The starting design is a 75-residue minibinder that lays two helices across strands and neighbouring loops of its target, a DUF4830 domain-containing protein from Eubacteriales.

Target: MKIRHRLAGVGLMVSILGCTFPAWAGEWIQGENGQWVYEENQELLKGWNRIDGIWYCLDTETGVWIEKPSMTSEAACRLLENKLLEMGMYRDEEEPLQFKVDYENNQMVQVSVGYEDKPDVFHRINTYEIDKKKGTADPVVGDKEFSLW

Starting design: DDDDDDDDEDEDEKTAKEFEKKWEKIKDSSKDYDEYRKKYRKLFKKFHGKFPKDRRRYLKRRARRARRAARRAAQ

Folding the sequences together gives this model.
């Protein structure tokens, strides 16, 4: 068993320079076959996990990072959040956005992005219609359709 | 809408509840996704300008609520 690379869970060079590395901090580990897993507290993370602000889909059996997961309703929400942050749409870390599935069928998922103020009170910033097969998000207001992959 | 001298939360809450009520009607009355989608997009565009548009605006409203609650608890 060979370990090719280890990256601190803070991210690449910028994050590393901004943080200390306590023993309990997680790490990205690249195996001999080039696949990535994330180890935290001597266990591999599995499923959807947010690591340094980015959502990753880690195989539920092996913990191996799945770069292009199946577009379930959860994947749609997570990938949409990643993409909106990447596009500079929402960068405030003090109050994270909430992503709610409004409607889903075999081909489409509708996700609304906003803020839950009280039970039953959700303030929508925008709604995105996501095509599960194409991996695209179509905003109701503003921007052009864009890829989630 | 008569009590706008006190807290923006009440106006935002009323708007959100009104949207949810109309959205339920669209879900109940639409025969398929194509009809639902057209009605939803029209409804949301109508309400879009009434919702808090970004996190800064939302955080300001939340902070304002927290300060008012603290003042009331202190009196």
């Amino acid at each position: 068993m060979k370990i090719r690379h280890r990256l601190a869970g803070v991210g690449l060079m910028v994050s590393i320079l901004g943080c200390t590395f306590p023993a309990w901090a997680g790490e990205w580990i690249q195996g001999e076959n080039g696949q990535w897993v994330y180890e935290e507290n001597q266990e591999l993370l599995k499923g959807w996990n947010r690591i340094d602000g980015i959502w990753y889909c880690l195989d539920t059996e092996t913990g191996v990072w799945i770069e292009k997961p199946s577009m379930t309703s959860e994947a749609a929400c997570r990938l949409l959040e990643n993409k909106l942050l990447e596009m500079g749409m929402y960068r405030d870390e003090e109050e994270p956005l909430q992503f709610k599935v409004d409607y889903e069928n075999n081909q489409m998922v509708q996700v609304s992005v906003g803020y839950e103020d009280k039970p039953d009170v959700f303030h929508r910033i925008n709604t995105y219609e996501i095509d599960k097969k194409k991996g695209t998000a179509d905003p109701v207001v503003g921007d052009k359709e864009f890829s989630l992959w | 809408d008569d009590d706008d001298d006190d807290d923006d939360e009440d106006e935002d809450e009323k708007t959100a509840k009104e949207f949810e009520k109309k959205w339920e009607k669209i879900k109940d009355s639409s025969k398929d996704y194509d009809e639902y989608r057209k009605k939803y997009r029209k409804l949301f565009k109508k309400f879009h300008g009434k919702f808090p548009k970004d996190r800064r605006r939302y955080l300001k409203r939340r902070a304002r609520r927290a300060r008012r609650a603290a003042r009331r608890a202190a009196q």

The binder's second helix supplies most of the contacts. Its Tyr33, Tyr36, Tyr40 and Phe44 line up along the target's strands, while Arg37 and Arg41 pair with the target's Glu129 and Asp138. From the first helix, Phe19 and Glu20 meet the target's Arg124. All structures and effects on binding described here are computed, not measured.

What does Tyr40Phe, in the second helix, do to binding? It is predicted to weaken it. The binder's tyrosine hydrogen-bonds to the target's Ser112 and Thr127. Phenylalanine still rests against the target's Gln110 and Thr127, but loses both bonds and the contact with Val140. The hydroxyl probably matters because it gives these polar strand residues a partner. Tyr40 stays.

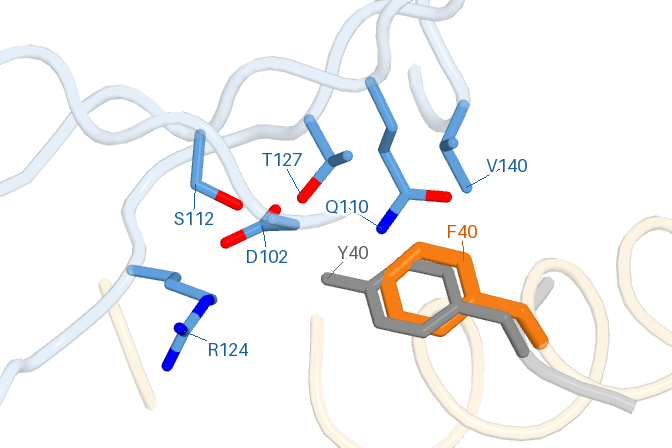
Tyr40Phe near the target's Gln110, Ser112 and Thr127, with the old side chain gray, the new one orange and target residues blue. Only one of the repeated predictions is pictured each time, with dashes for its possible hydrogen bonds; only those that persist from model to model count as bonds in the text.

Suppose Arg41Glu is introduced one position along: what happens to binding? Predicted binding stays put. The charge reversal removes salt bridges to the target's Glu129 and Asp138 and a hydrogen bond to its Pro139 backbone, leaving only packing against Val140. These polar links may add little, perhaps because water competes for them. With no gain, the mutation is set aside.

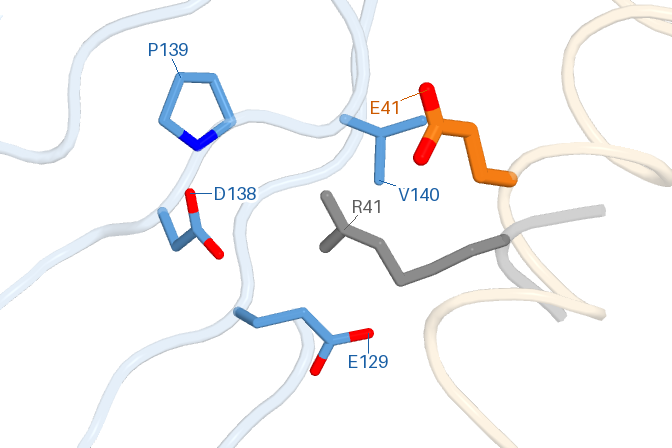
Arg41Glu with the target's Glu129, Asp138, Pro139 and Val140.

Judge the Trp23Arg mutant, in the first helix: does binding drop? No, it is predicted to climb. Tryptophan only leans on the target's Asp102, whereas arginine adds a salt bridge and a hydrogen bond to that residue's backbone, despite the positive Lys100 and Arg124 nearby. The binder's Glu20 also gains a salt bridge to the target's Lys100. Polar bonding seems to suit this charged patch, and the mutant becomes the best design so far.

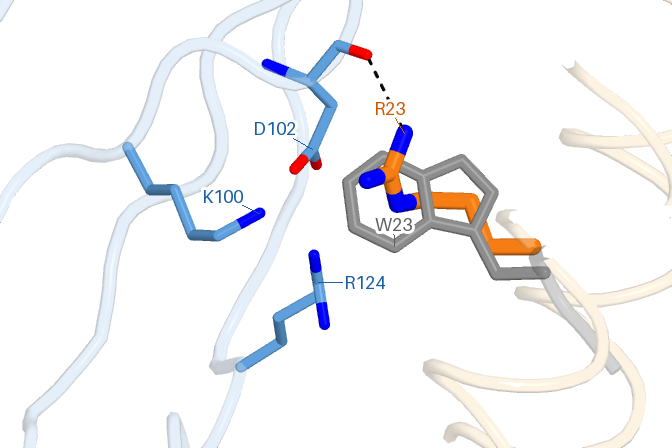
Trp23Arg with the target's Lys100, Asp102 and Arg124.

Glu9Ala would impair recognition of the target: true? True, according to the prediction. In this model, neither side chain holds a steady contact from its place early in the first helix. The binder's Glu13 stops packing against the target's Lys118, but the contacts offer no firm explanation. Glu9 is kept.

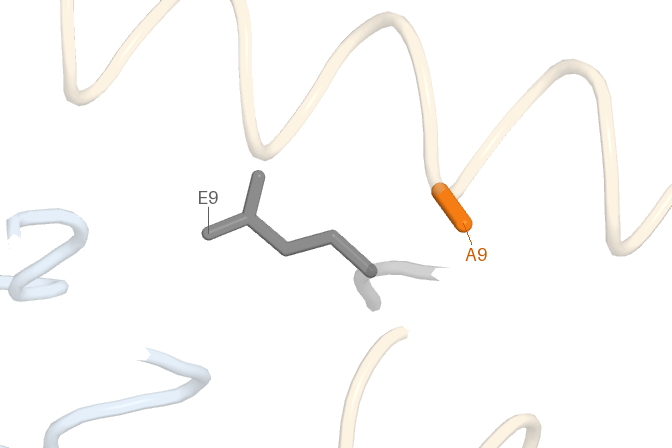
Glu9Ala, with the old binder laid onto the new pose and no target residue close enough to be drawn.

What does Asp12Gln, also in the first helix, do to binding? It weakens binding in the model. Both side chains only graze the target's His123, so the contacts leave the loss unexplained. The mutation is discarded.

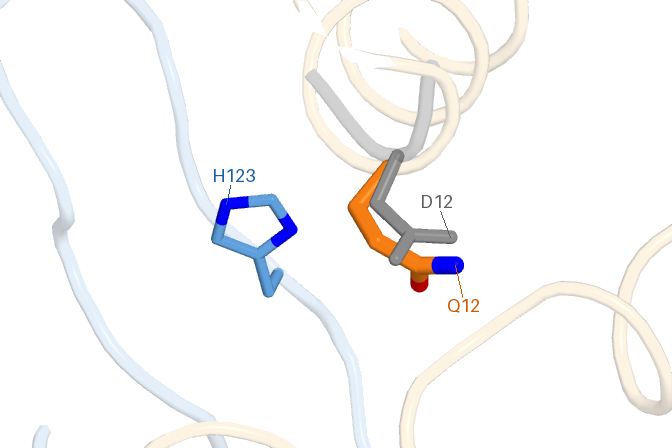
Asp12Gln beside the target's His123.

If Pro52Lys goes into the second helix, what happens? Predicted binding increases. Proline just brushes the target's Tyr115, and lysine has no steady partner. Elsewhere, the binder's Glu9 and Asp10 pick up contacts with the target's Lys118, while a few others lapse. Proline lacks the backbone NH that a helix uses for hydrogen bonding, so replacing it may help the helix settle. This mutant, which also carries Arg23, is now the best design so far.

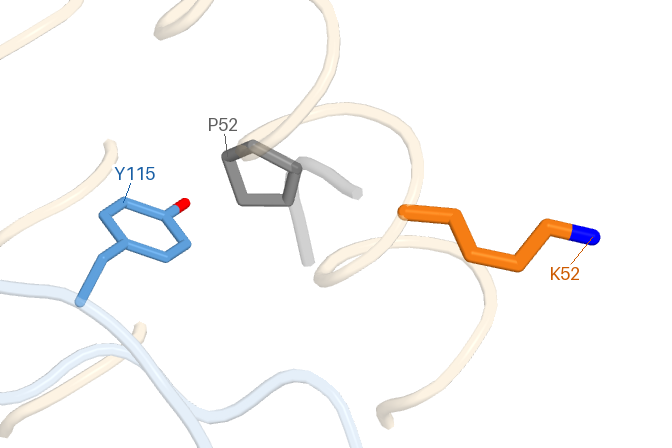
Pro52Lys near the target's Tyr115.

Consider Arg41Gln: does binding to the target drop? No, it is expected to hold steady. Like glutamate earlier, glutamine gives up the salt bridges to the target's Glu129 and Asp138 but still touches Val140. Charge appears to matter little at this position, and Arg41 remains.

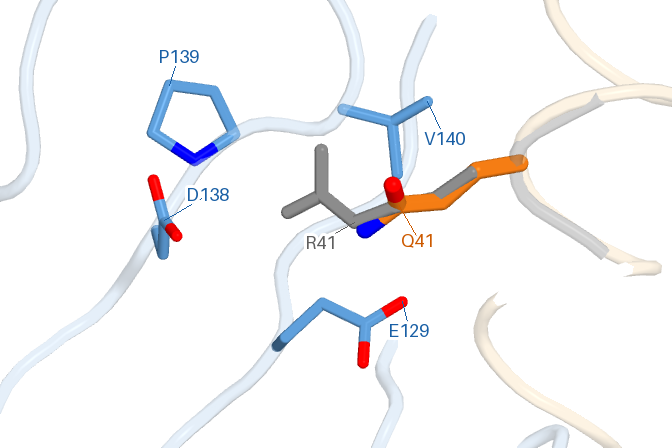
Arg41Gln with the target's Glu129, Asp138 and Val140.

Is it true that Arg23Tyr would impair recognition? Not true; modelled recognition stays steady. Tyrosine loses the salt bridge to the target's Asp102, but keeps the packing and backbone hydrogen bond there and brings no positive charge near Lys100 and Arg124. The salt bridge thus seems dispensable, though the design retains Arg23.

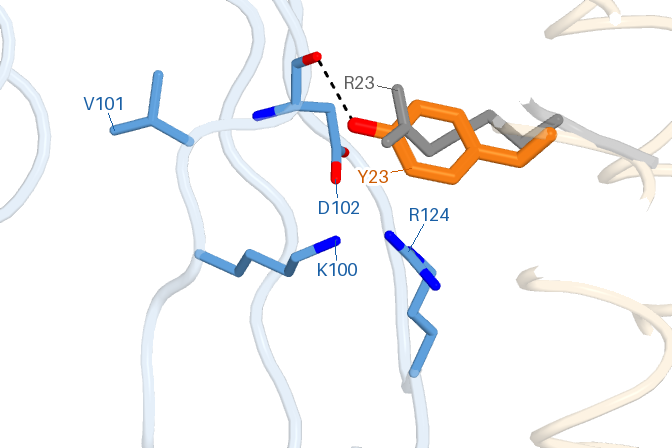
Arg23Tyr with the target's Lys100, Asp102 and Arg124.

What does Tyr36His, in the second helix, do to binding? Nothing notable is predicted. The smaller ring still lies against the target's Tyr103 but loses its packing and hydrogen bond with Gln110. The Tyr103 contact may be the more useful part of this residue's role. The mutation is not carried forward.

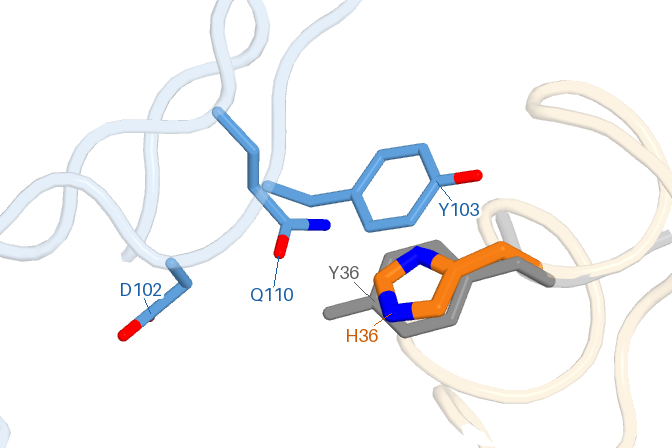
Tyr36His with the target's Tyr103 and Gln110.

With Glu20Asp in the first helix, what happens to binding? Computed binding stays put. The shorter acid still bridges to the target's Lys100 and Arg124, and no longer sits close to its negative Asp102. Either length apparently serves this basic pair, and Glu20 stays.

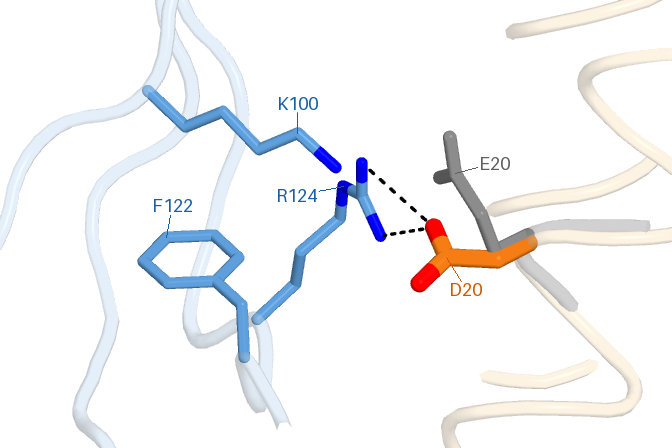
Glu20Asp with the target's Lys100 and Arg124.

Judge the Arg23Lys mutant: does binding fall? No, the prediction holds steady. Lysine keeps the packing and salt bridge with the target's Asp102, while the binder's Lys27 takes up the backbone hydrogen bond. Arginine, tyrosine and lysine each make a polar bond to Asp102 that tryptophan lacks, which may be what counts. Arg23 is retained.

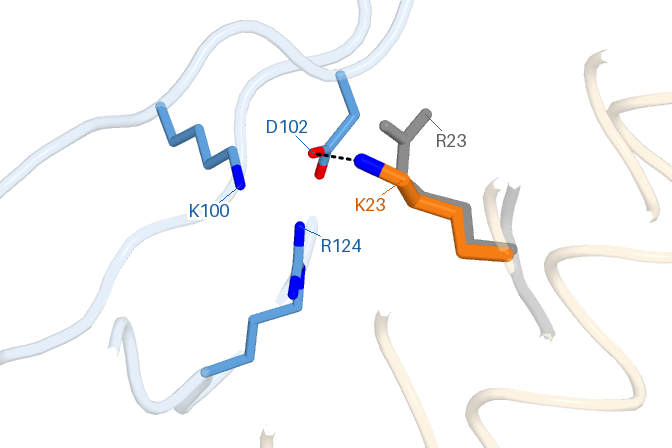
Arg23Lys with the target's Lys100, Asp102 and Arg124.

Glu9Leu would impair recognition: true or false? False; predicted recognition is about the same. In the best design so far, Glu9 now lies against the target's Asp117 and Lys118, and leucine keeps both contacts without the like-charge pairing with Asp117. Length may matter more than charge, although alanine was tried before Pro52Lys, so the comparison is loose. Glu9 remains.

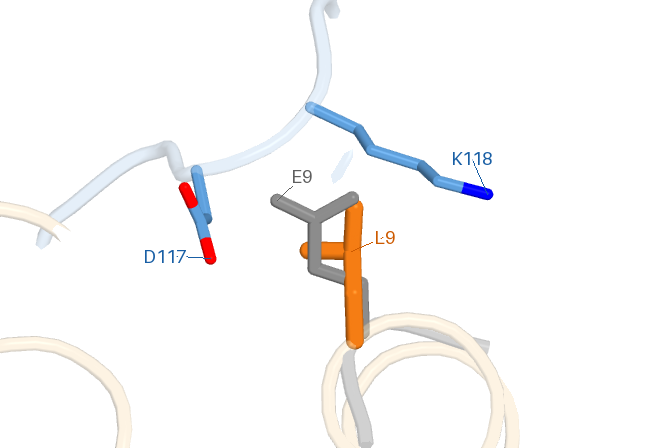
Glu9Leu with the target's Asp117 and Lys118.

What does Phe51Leu, in the second helix, do to binding? Modelled binding holds steady. Phenylalanine rests on the target's Arg124, which leucine hardly reaches, and the binder's Phe44 also loses touch with that arginine. Close aromatic packing seems optional here. The mutation is not adopted.

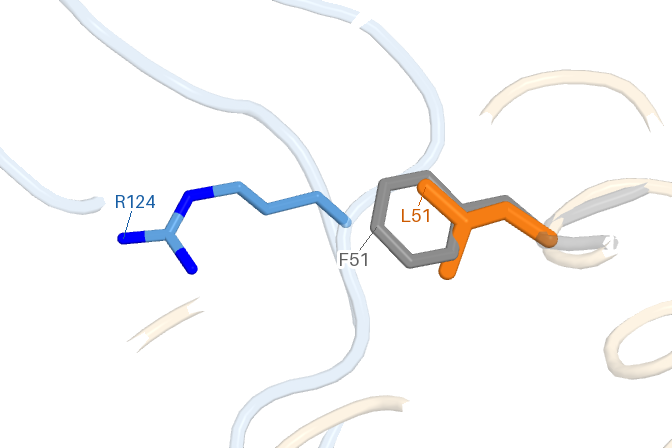
Phe51Leu beside the target's Arg124.

Suppose Asp12Asn is introduced: what happens to binding? It is predicted to stay put. Asparagine skims the target's His123, as aspartate does, and also brushes Asp117. Since asparagine is neutral too, lost charge alone is unlikely to explain the earlier glutamine result; the extra length might. Asp12 stays.

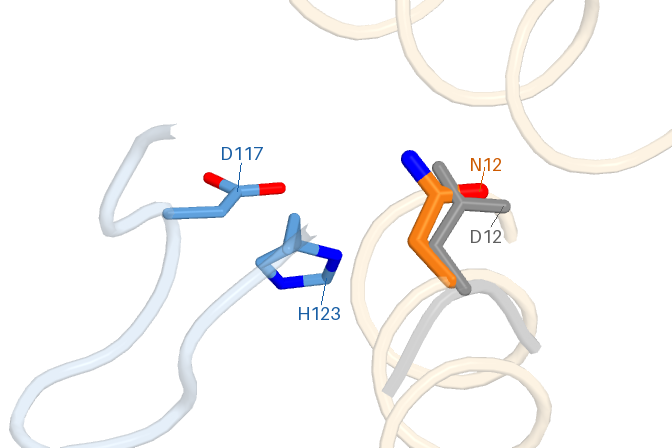
Asp12Asn with the target's Asp117 and His123.

Consider Glu13Asp, in the first helix: does binding drop? No, it is computed to hold steady. Aspartate preserves the salt bridge to the target's Lys118 and the packing on Val121. It adds a hydrogen bond to the target's His123 but comes near the negative Asp117, and the binder's Arg61 loses its bridge to that residue. Gains and losses may cancel, and Glu13 is kept.

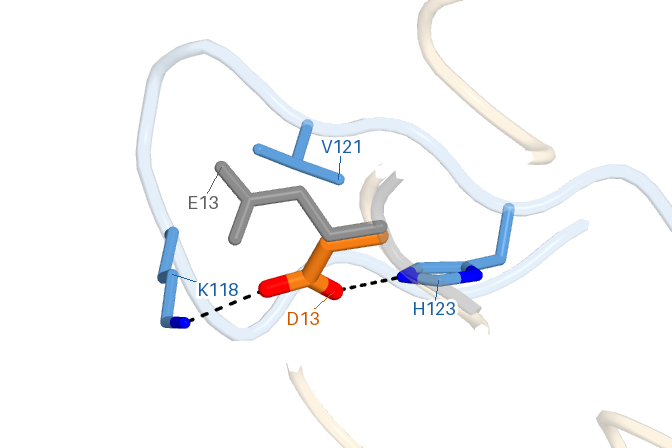
Glu13Asp with the target's Lys118, Val121 and His123.

Would Phe51Tyr impair recognition of the target? Yes, recognition is predicted to suffer. Tyrosine keeps the contact with the target's Arg124 and adds one with His123, so lost contacts are not the explanation. Given that leucine is tolerated, the cost may come from a hydroxyl that finds no hydrogen-bond partner on the target. Phe51 stays.

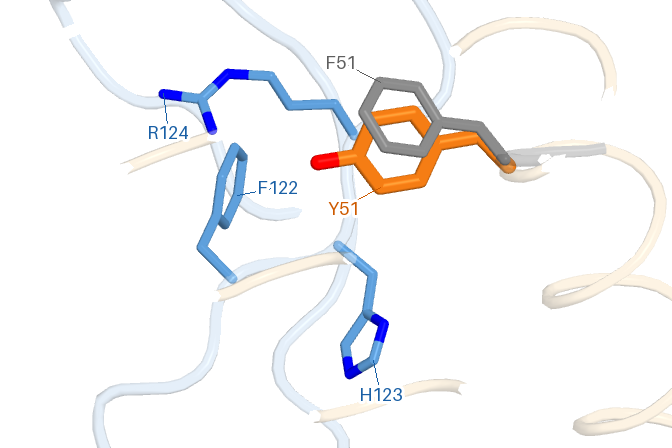
Phe51Tyr with the target's Phe122, His123 and Arg124.

The best design overall carries Trp23Arg and Pro52Lys. It is predicted to bind better than the starting design, and its interface is modelled with confidence.

Final design: DDDDDDDDEDEDEKTAKEFEKKREKIKDSSKDYDEYRKKYRKLFKKFHGKFKKDRRRYLKRRARRARRAARRAAQ

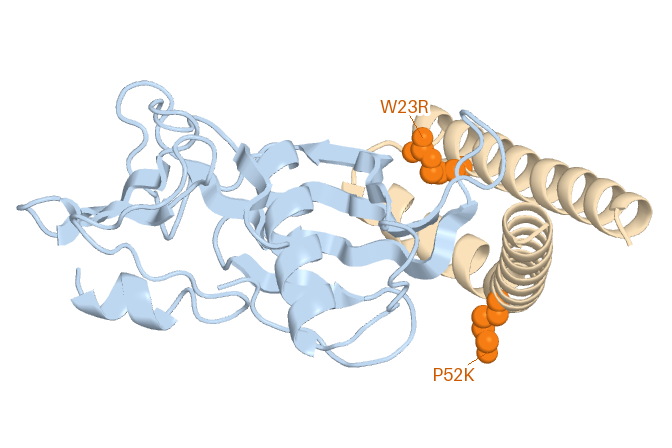
The whole final complex, with the target pale blue, the binder pale orange and the side chains that differ from the start as orange spheres.

For this target, the predictions favor tyrosine at binder position 40, bonded to the target's Ser112 and Thr127, and a residue at 23 that makes a polar bond to its Asp102, whether arginine, lysine or tyrosine. They prefer lysine to proline at 52, probably for the helix's sake, and accept phenylalanine or leucine at 51. Either acid works at binder positions 13 and 20, facing the target's Lys118 and its Lys100 and Arg124 respectively. Position 36 accepts tyrosine or histidine, and 41 tolerates positive, neutral or negative side chains. The binder's Tyr33, Arg37 and Phe44 also carry the modelled interface, but are untested. The predictions count against phenylalanine at 40, tryptophan at 23 and tyrosine at 51, and, for less clear reasons, alanine at 9 and glutamine at 12.